Swapping residues in a nanobody against a CARDB domain-containing protein

The target is a CARDB domain-containing protein from a Planctomycetota bacterium: MAGTLPRTATVVLAAVLIASSGCGRRSDIDLTFDHGLRSSPTPPTSLVPLTLSFDIINDSLDDVDNVEWVINRDGVAFKSGIIGHIDDGDFDFGTVSFTETAGSHIYEFVIDPANRIRERSEDNNVSVITVVVPPGGTG

The starting nanobody, numbered sequentially along its chain: QVQLQESGGGLVQAGGSLRLSCAASGNTRLVRRVGWYRQAPGKEREFVAAISKKGKTDYADSVKGRFTISRDNAKNTVYLQMNSLKPEDTAVYYCASGARRYWGQGTQVTVSS

Backbone model:
């Protein structure tokens, strides 16, 4: 409980020591996002394609290649892809578009789902949204 | 080492426009993604807009259609054109780069009704 307070406070102490000595000895790649997964249009309709958009930030001093991502829909694999290259300290983003049915749908965006890229933190790789699509034409 | 300097803030009436600048100096090769963030008193800092080195842009929903982020790589400067300003846009605006490692000092934007 308190003792497992992601001794990121402890890590913060260690990070202070590491920061003062520079970053030369280990990779500190950390893939993350500002927004995570978003949808449009708002409000959604079943008559207009739904677009999901996402961002991937390379929060590090090293380039990263072949960043895999997936979007799961209602607990099932739905869309996937690869961002070929993201420069150190930069970002990229993507979109997927499709017609969705009326109802409540849960989308889960996952960066590097197979943990192929060694990262400093894996905790910031998942973003989840719920989109409620009203009945078409009766609105 | 990268230094970021915001400018262009001020007082403006609702419906008005301002253009913020984020000028980078120092080792500007480290300036890739540049993001704009804002913080109103008593609130957490929130994302506004970002632009990649290659010019791809992303916006918070609350500013889409009203704000435009752009960059002039020859001047090492990123701009935020803010149109149709609302009192809710009142905040200190910050730019950040180096995956949010380097921050400017902030510039105040005040939108009066």
């Amino acid at each position: 409980m308190a003792g497992t307070l992601p001794r990121t406070a402890t890590v913060v102490l260690a990070a202070v020591l590491i920061a003062s000595s520079g970053c030369g000895r280990r990779s500190d790649i950390d893939l993350t996002f500002d927004h995570g997964l978003r949808s449009s249009p708002t409000p959604p309709t079943s008559l207009v394609p739904l677009t999901l958009s996402f961002d991937i930030i390379n929060d590090s001093l090293d380039d990263v290649d072949n960043v895999e991502w997936v979007i799961n829909r209602d607990g099932v694999a739905f869309k996937s892809g690869i961002i070929g290259h993201i420069d150190d300290g930069d970002f990229d983003f993507g979109t997927v578009s499709f017609t969705e049915t009326a109802g409540s749908h849960i989308y889960e965006f996952v960066i590097d789902p197979a943990n192929r890229i060694r990262e400093r933190s894996e905790d910031n790789n998942v973003s989840v949204i719920t989109v409620v699509v009203p009945p078409g034409g009766t609105g | 080492q990268v230094q970021l300097q915001e400018s262009g803030g001020g007082l403006v009436q609702a419906g008005g426009s301002l253009r913020l600048s984020c000028a980078a100096s120092g080792n500007t090769r480290l300036v890739r993604r540049v993001g704009w963030y804002r913080q109103a008193p008593g609130k957490e800092r929130e994302f506004v807009a970002a632009i990649s080195k290659k010019g791809k842009t992303d916006y918070a929903d609350s500013v889409k259609g009203r704000f435009t982020i752009s960059r002039d790589n020859a001047k090492n400067t990123v701009y935020l054109q803010m149109n149709s300003l609302k009192p809710e846009d009142t905040a200190v605006y910050y730019c950040a780069s180096g995956a949010r490692r380097y921050w400017g000092q902030g510039t105040q934007v005040t939108v009066s009704s």

Every structure and binding outcome here is a computer prediction, with nothing measured in the laboratory.

Trial 1. Q: The binder's R32, in CDR1, forms a salt bridge with target D88 and rests against G89 and D90. What does R32Y do? A: It is predicted to impair binding, and the variant cannot be placed reliably on the target. Tyrosine probably misses the positive charge that suits this acidic patch. The starting design remains the template, the best design so far.

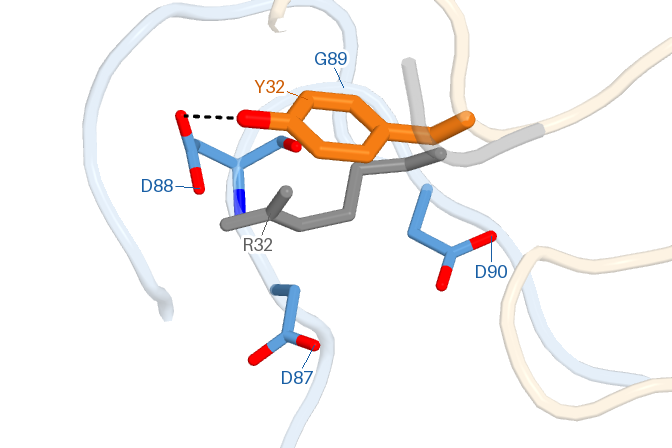
R32Y near target D87, D88, G89 and D90, with the old side chain gray, the new one orange and target residues blue. Dashes in these pictures mark polar contacts in a single prediction; some don't hold up in repeat predictions, and the text doesn't count them.

Trial 2. Q: Binder S52, in CDR2, lies against target F91, and binder A99, in CDR3, against target D59. How does S52H+A99R fare? A: Computed binding goes down sharply, and the binder's placement becomes uncertain. Both new side chains are larger, but neither can be blamed individually.

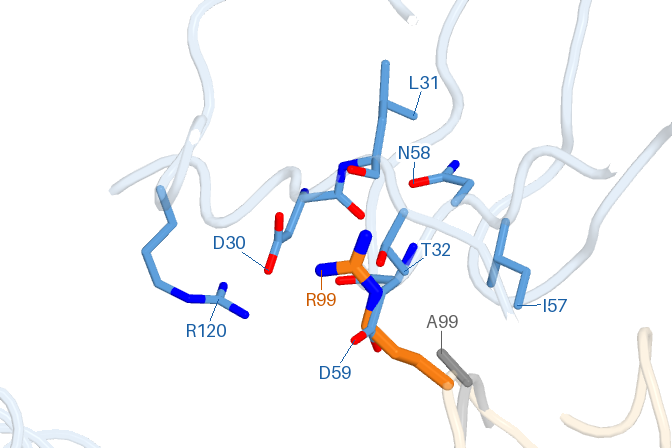
A99R laid onto the earlier design's pose, near target I57, D59 and R120.

Trial 3. Q: Does S52Y, which replaces the serine beside target F91 with an aromatic ring, change anything? A: The predicted effect is negative, with no dependable pose. Aromatic rings often pack well together, but this pairing does not appear to replace what serine offers.

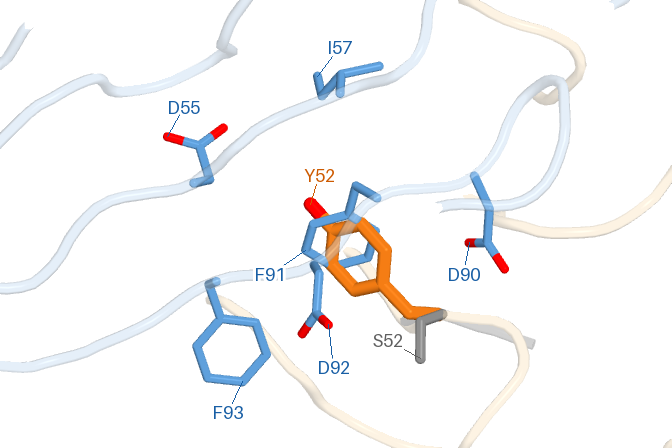
S52Y laid onto the earlier design's pose, near target D90, F91 and D92.

Trial 4. Q: What about S52L, an aliphatic side chain at that same F91 contact? A: It comes out far behind in the prediction, without a trustworthy placement. A more hydrophobic residue is apparently not enough, even beside a phenylalanine.

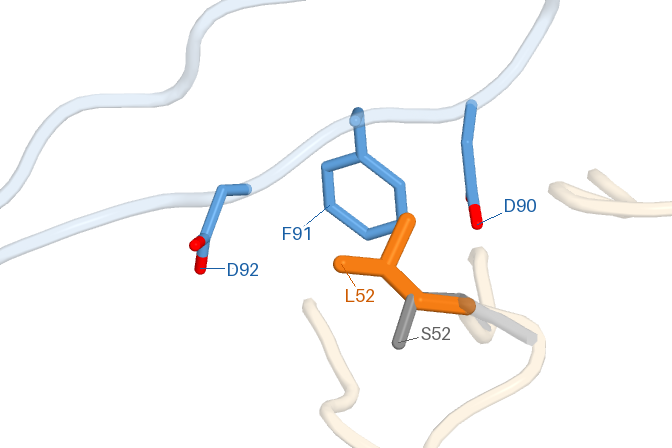
S52L laid onto the earlier design's pose, near target D90, F91 and D92.

Trial 5. Q: Binder T57, in CDR2, only grazes target F93, while binder R100, in CDR3, forms a salt bridge with target D34. What follows from T57Y+R100G? A: Computed binding is about unchanged, and the template stays. Neither new residue keeps a steady hold on the target, the pose shifts, and binder R32 loses contact with target D90. The bridge from position 100 may be dispensable, though the other swap clouds that reading.

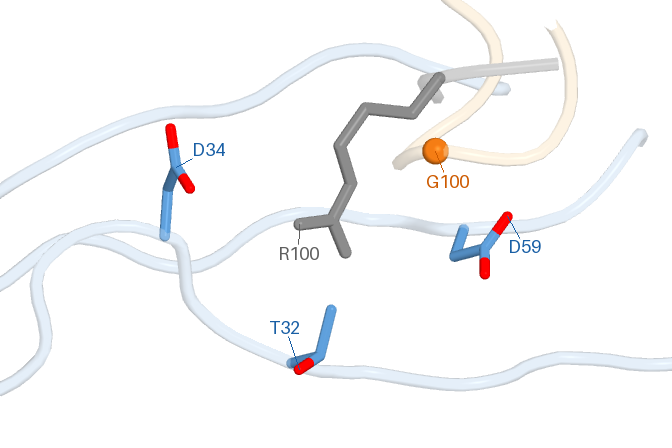
R100G near target T32, D34 and D59.

Trial 6. Q: R100K offers a different positive group where arginine pairs with target D34. Does the choice matter? A: The swap is predicted to improve binding and enters the template. Lysine keeps the salt bridge and also packs against D34, so its slimmer tip may fit this loop better.

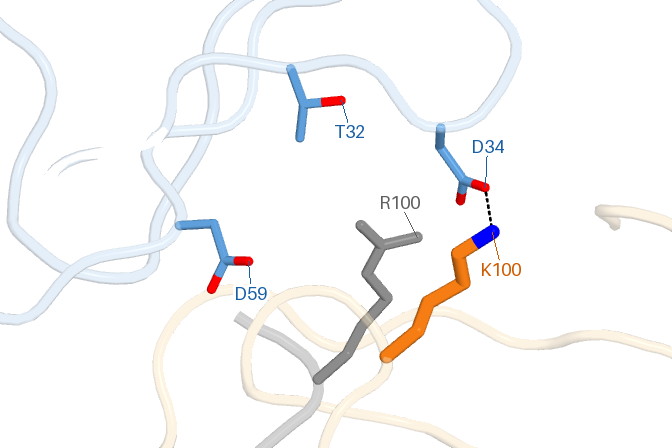
R100K near target T32, D34 and D59.

Trial 7. Q: In CDR2, binder I51 brushes target F91, and binder K53 makes a backbone hydrogen bond to target D90. Where does I51V+K53E land? A: It comes out about level in the prediction and is not kept. V51 still brushes F91. E53 brings negative charge near target D87 and D90 but retains the hydrogen bond, which needs no particular side chain. A new salt bridge from binder R29 to target D88 may offset the repulsion.

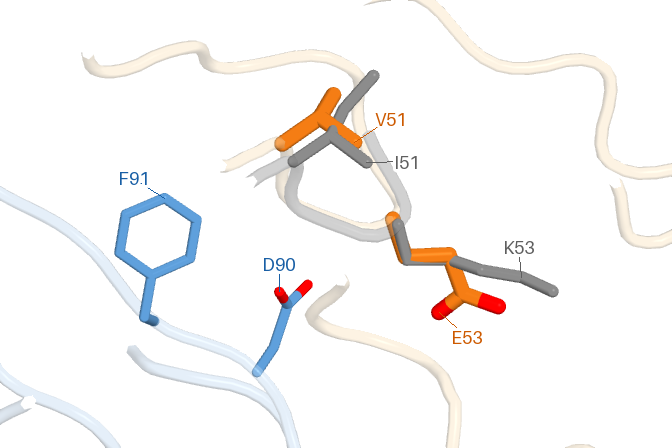
I51V+K53E near target D90 and F91.

Trial 8. Q: With K100 in the template, how does S52Y behave at the serine's contact with target F91? A: It is predicted to bind much more weakly, and again no reliable pose emerges. The preference for serine seems to persist despite the CDR3 change.

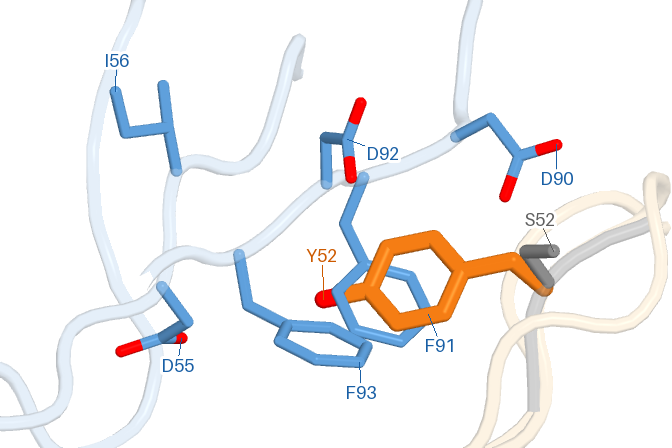
S52Y laid onto the earlier design's pose, near target F91, D92 and F93.

Trial 9. Q: Binder R32 bridges to target D88 and touches D88, G89 and D90. Binder K56, in CDR2, lies against target D92 and pairs with its charge. What does R32K+K56R bring? A: Computed binding goes up, and both swaps join the template. Both salt bridges survive, K32 adds a hydrogen bond to the D88 backbone, and R56 packs against target F93. Arginine's flat tip suits aromatic neighbors, but either swap could be responsible.

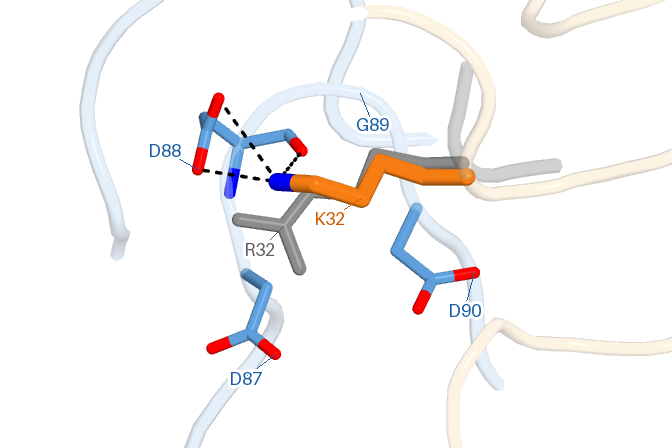
R32K near target D87, D88, G89 and D90.

Trial 10. Q: S52A removes only the hydroxyl from the binder's serine against target F91. What happens? A: The predicted effect is strongly negative. Alanine still touches F91, so the contacts do not explain the loss, and crowding cannot be the whole story at this position. The hydroxyl may help shape CDR2.

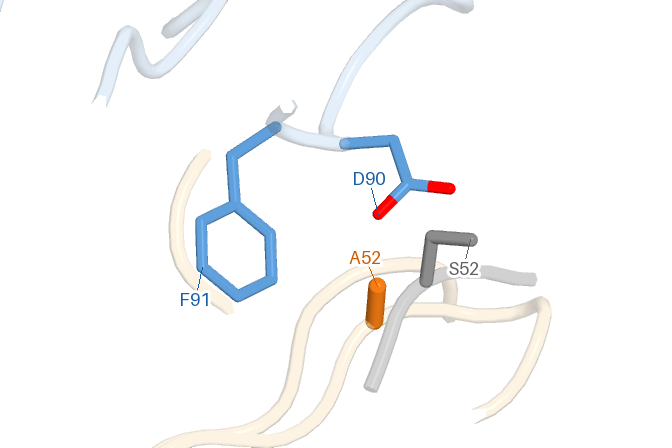
S52A near target D90 and F91.

Trial 11. Q: Binder Y59, in CDR2, skims target R38, and binder A99 rests on target D59. How does Y59F+A99V compare with the template? A: It comes out behind in the prediction. F59 skims target H35 and R38, and V99 touches target I57, D59 and G89, while binder D58 loses its contact with target F93. Valine's extra bulk might nudge the binder aside, though the swaps are not separated.

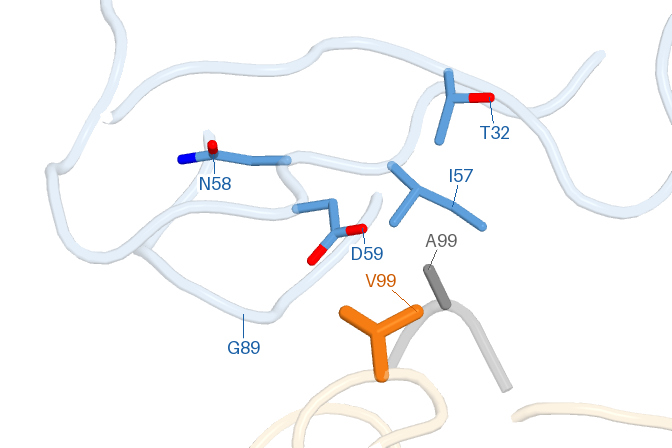
A99V near target I57, D59 and G89.

Trial 12. Q: Binder K32 holds target D88 by a salt bridge and a hydrogen bond. Its neighbor R33 bridges to target D34, packs against D34, I57, D90 and F91, and makes backbone hydrogen bonds with G89 and D90. What does K32R+R33K do? A: The pair is predicted to impair binding. Both bridges remain, but R32 lacks the bond to the D88 backbone, and K33 loses I57 and both backbone bonds. Binder K100 gains a bond to the D34 backbone, apparently too little to compensate. Charge alone seems insufficient here.

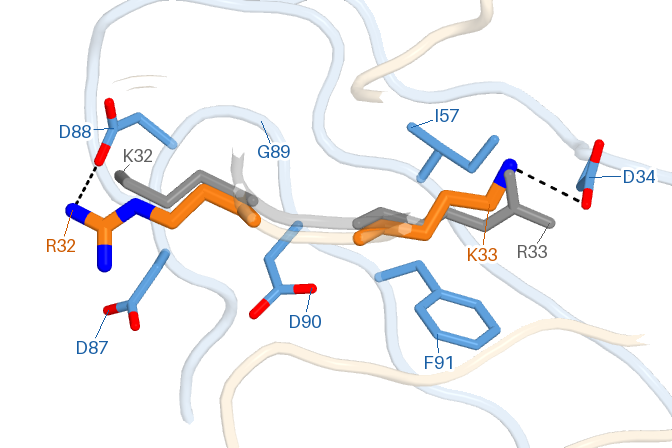
K32R+R33K near target D34, I57, D88, G89 and F91.

Trial 13. Q: What comes of Y59N, a small polar residue where the binder's tyrosine skims target R38? A: The variant is predicted to bind more tightly and becomes the template. N59 makes no lasting contact with the target, so the contacts leave the gain unexplained.

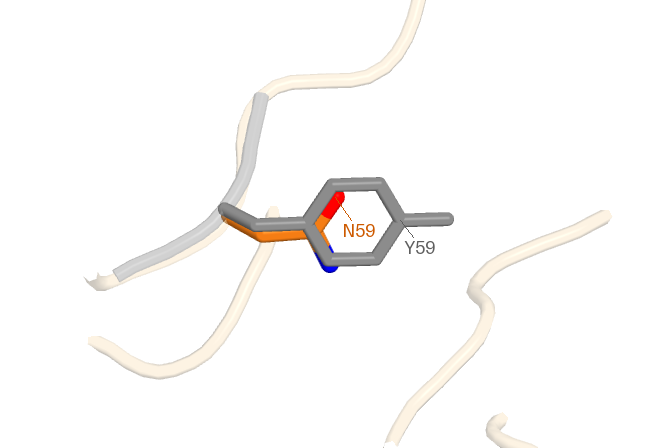
Y59N, with no target residue close enough to be drawn.

Trial 14. Q: Binder R33 spans target D34, I57 and G89 through F91. How does R33Y fare there? A: Computed binding holds about steady, and the template keeps arginine. Tyrosine retains the packing and the backbone bond to D90, loses the one to G89, and hydrogen-bonds to D34 in place of the salt bridge. Binder K100 trades its own bridge for a bond to the D34 backbone, and binder D61 gains a bond to target S40. Filling this site may matter more than charge.

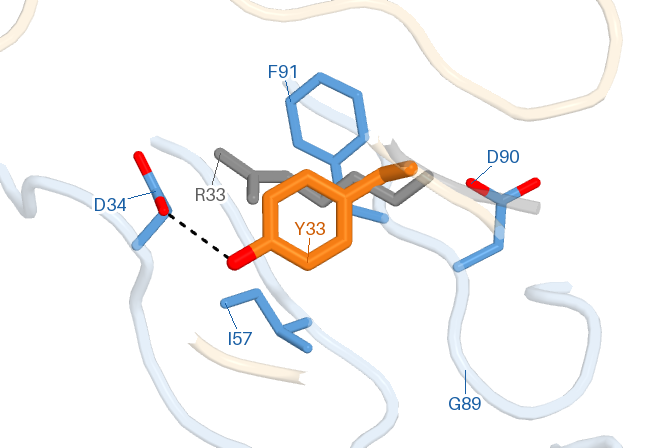
R33Y near target D34, I57, D90 and F91.

Trial 15. Q: Binder G98, in CDR3, lies just within reach of target I57 and G89. What is the effect of G98Y? A: Computed binding goes down. The ring settles against target L61 instead, and that contact may not repay the loss of glycine's compactness or flexibility.

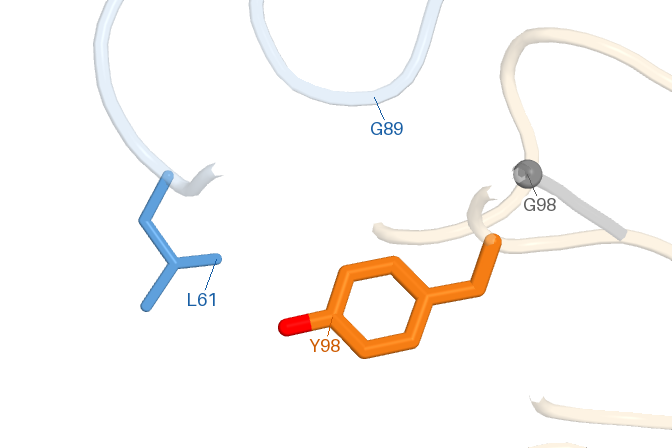
G98Y near target L61 and G89.

Trial 16. Q: S52T keeps the hydroxyl and adds a methyl where the binder's serine meets target F91. What is the result? A: It is predicted to impair binding severely, although threonine still touches F91. The contacts give no explanation. Taken together, the swaps here suggest a need for both a hydroxyl and a very small side chain.

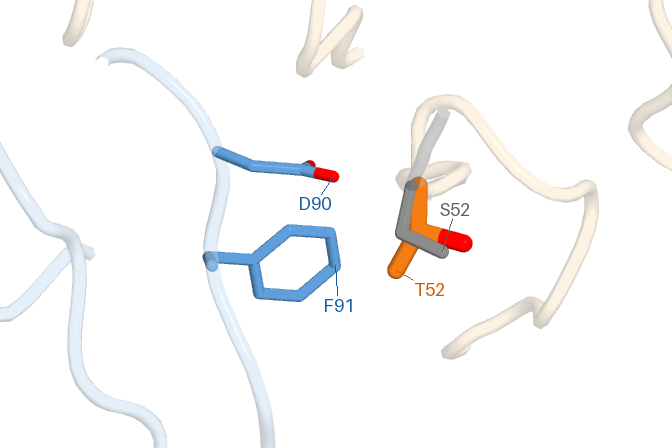
S52T near target D90 and F91.

The best design carries R32K+K56R+Y59N+R100K and comes out far ahead of the start in the prediction, with moderate confidence in its interface: QVQLQESGGGLVQAGGSLRLSCAASGNTRLVKRVGWYRQAPGKEREFVAAISKKGRTDNADSVKGRFTISRDNAKNTVYLQMNSLKPEDTAVYYCASGAKRYWGQGTQVTVSS

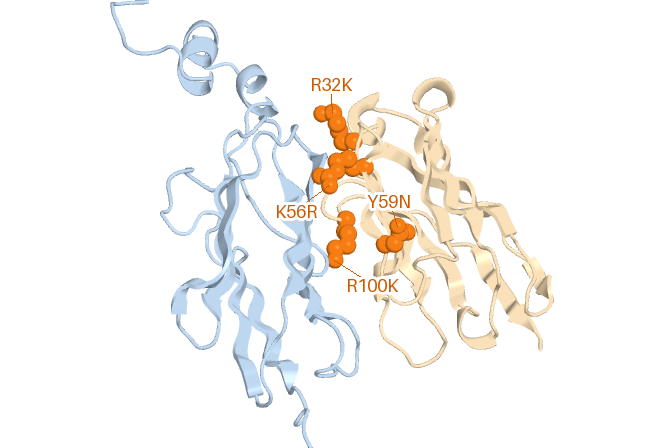
The final complex, with the target pale blue, the binder pale orange and side chains that differ from the start as orange spheres.

The predictions favor a binder that meets this target's aspartates with positive side chains: K32 at D88, R56 at D92, K100 at D34 and R101 at D59. Binder position 33 suits a large residue, arginine or tyrosine, that reaches target D34, I57 and F91 together. Target F91 is also covered by binder A50, S52 and D58, while framework residues Y37 and F47 meet the target's D34 and H35. Asparagine is preferred to tyrosine at binder position 59, for unclear reasons.

Above all, the predictions favor keeping S52, where every replacement tried lowers computed binding. They also argue against tyrosine at binder positions 32 and 98 and, less firmly because those swaps come in pairs, against lysine at 33 or a larger residue at 99.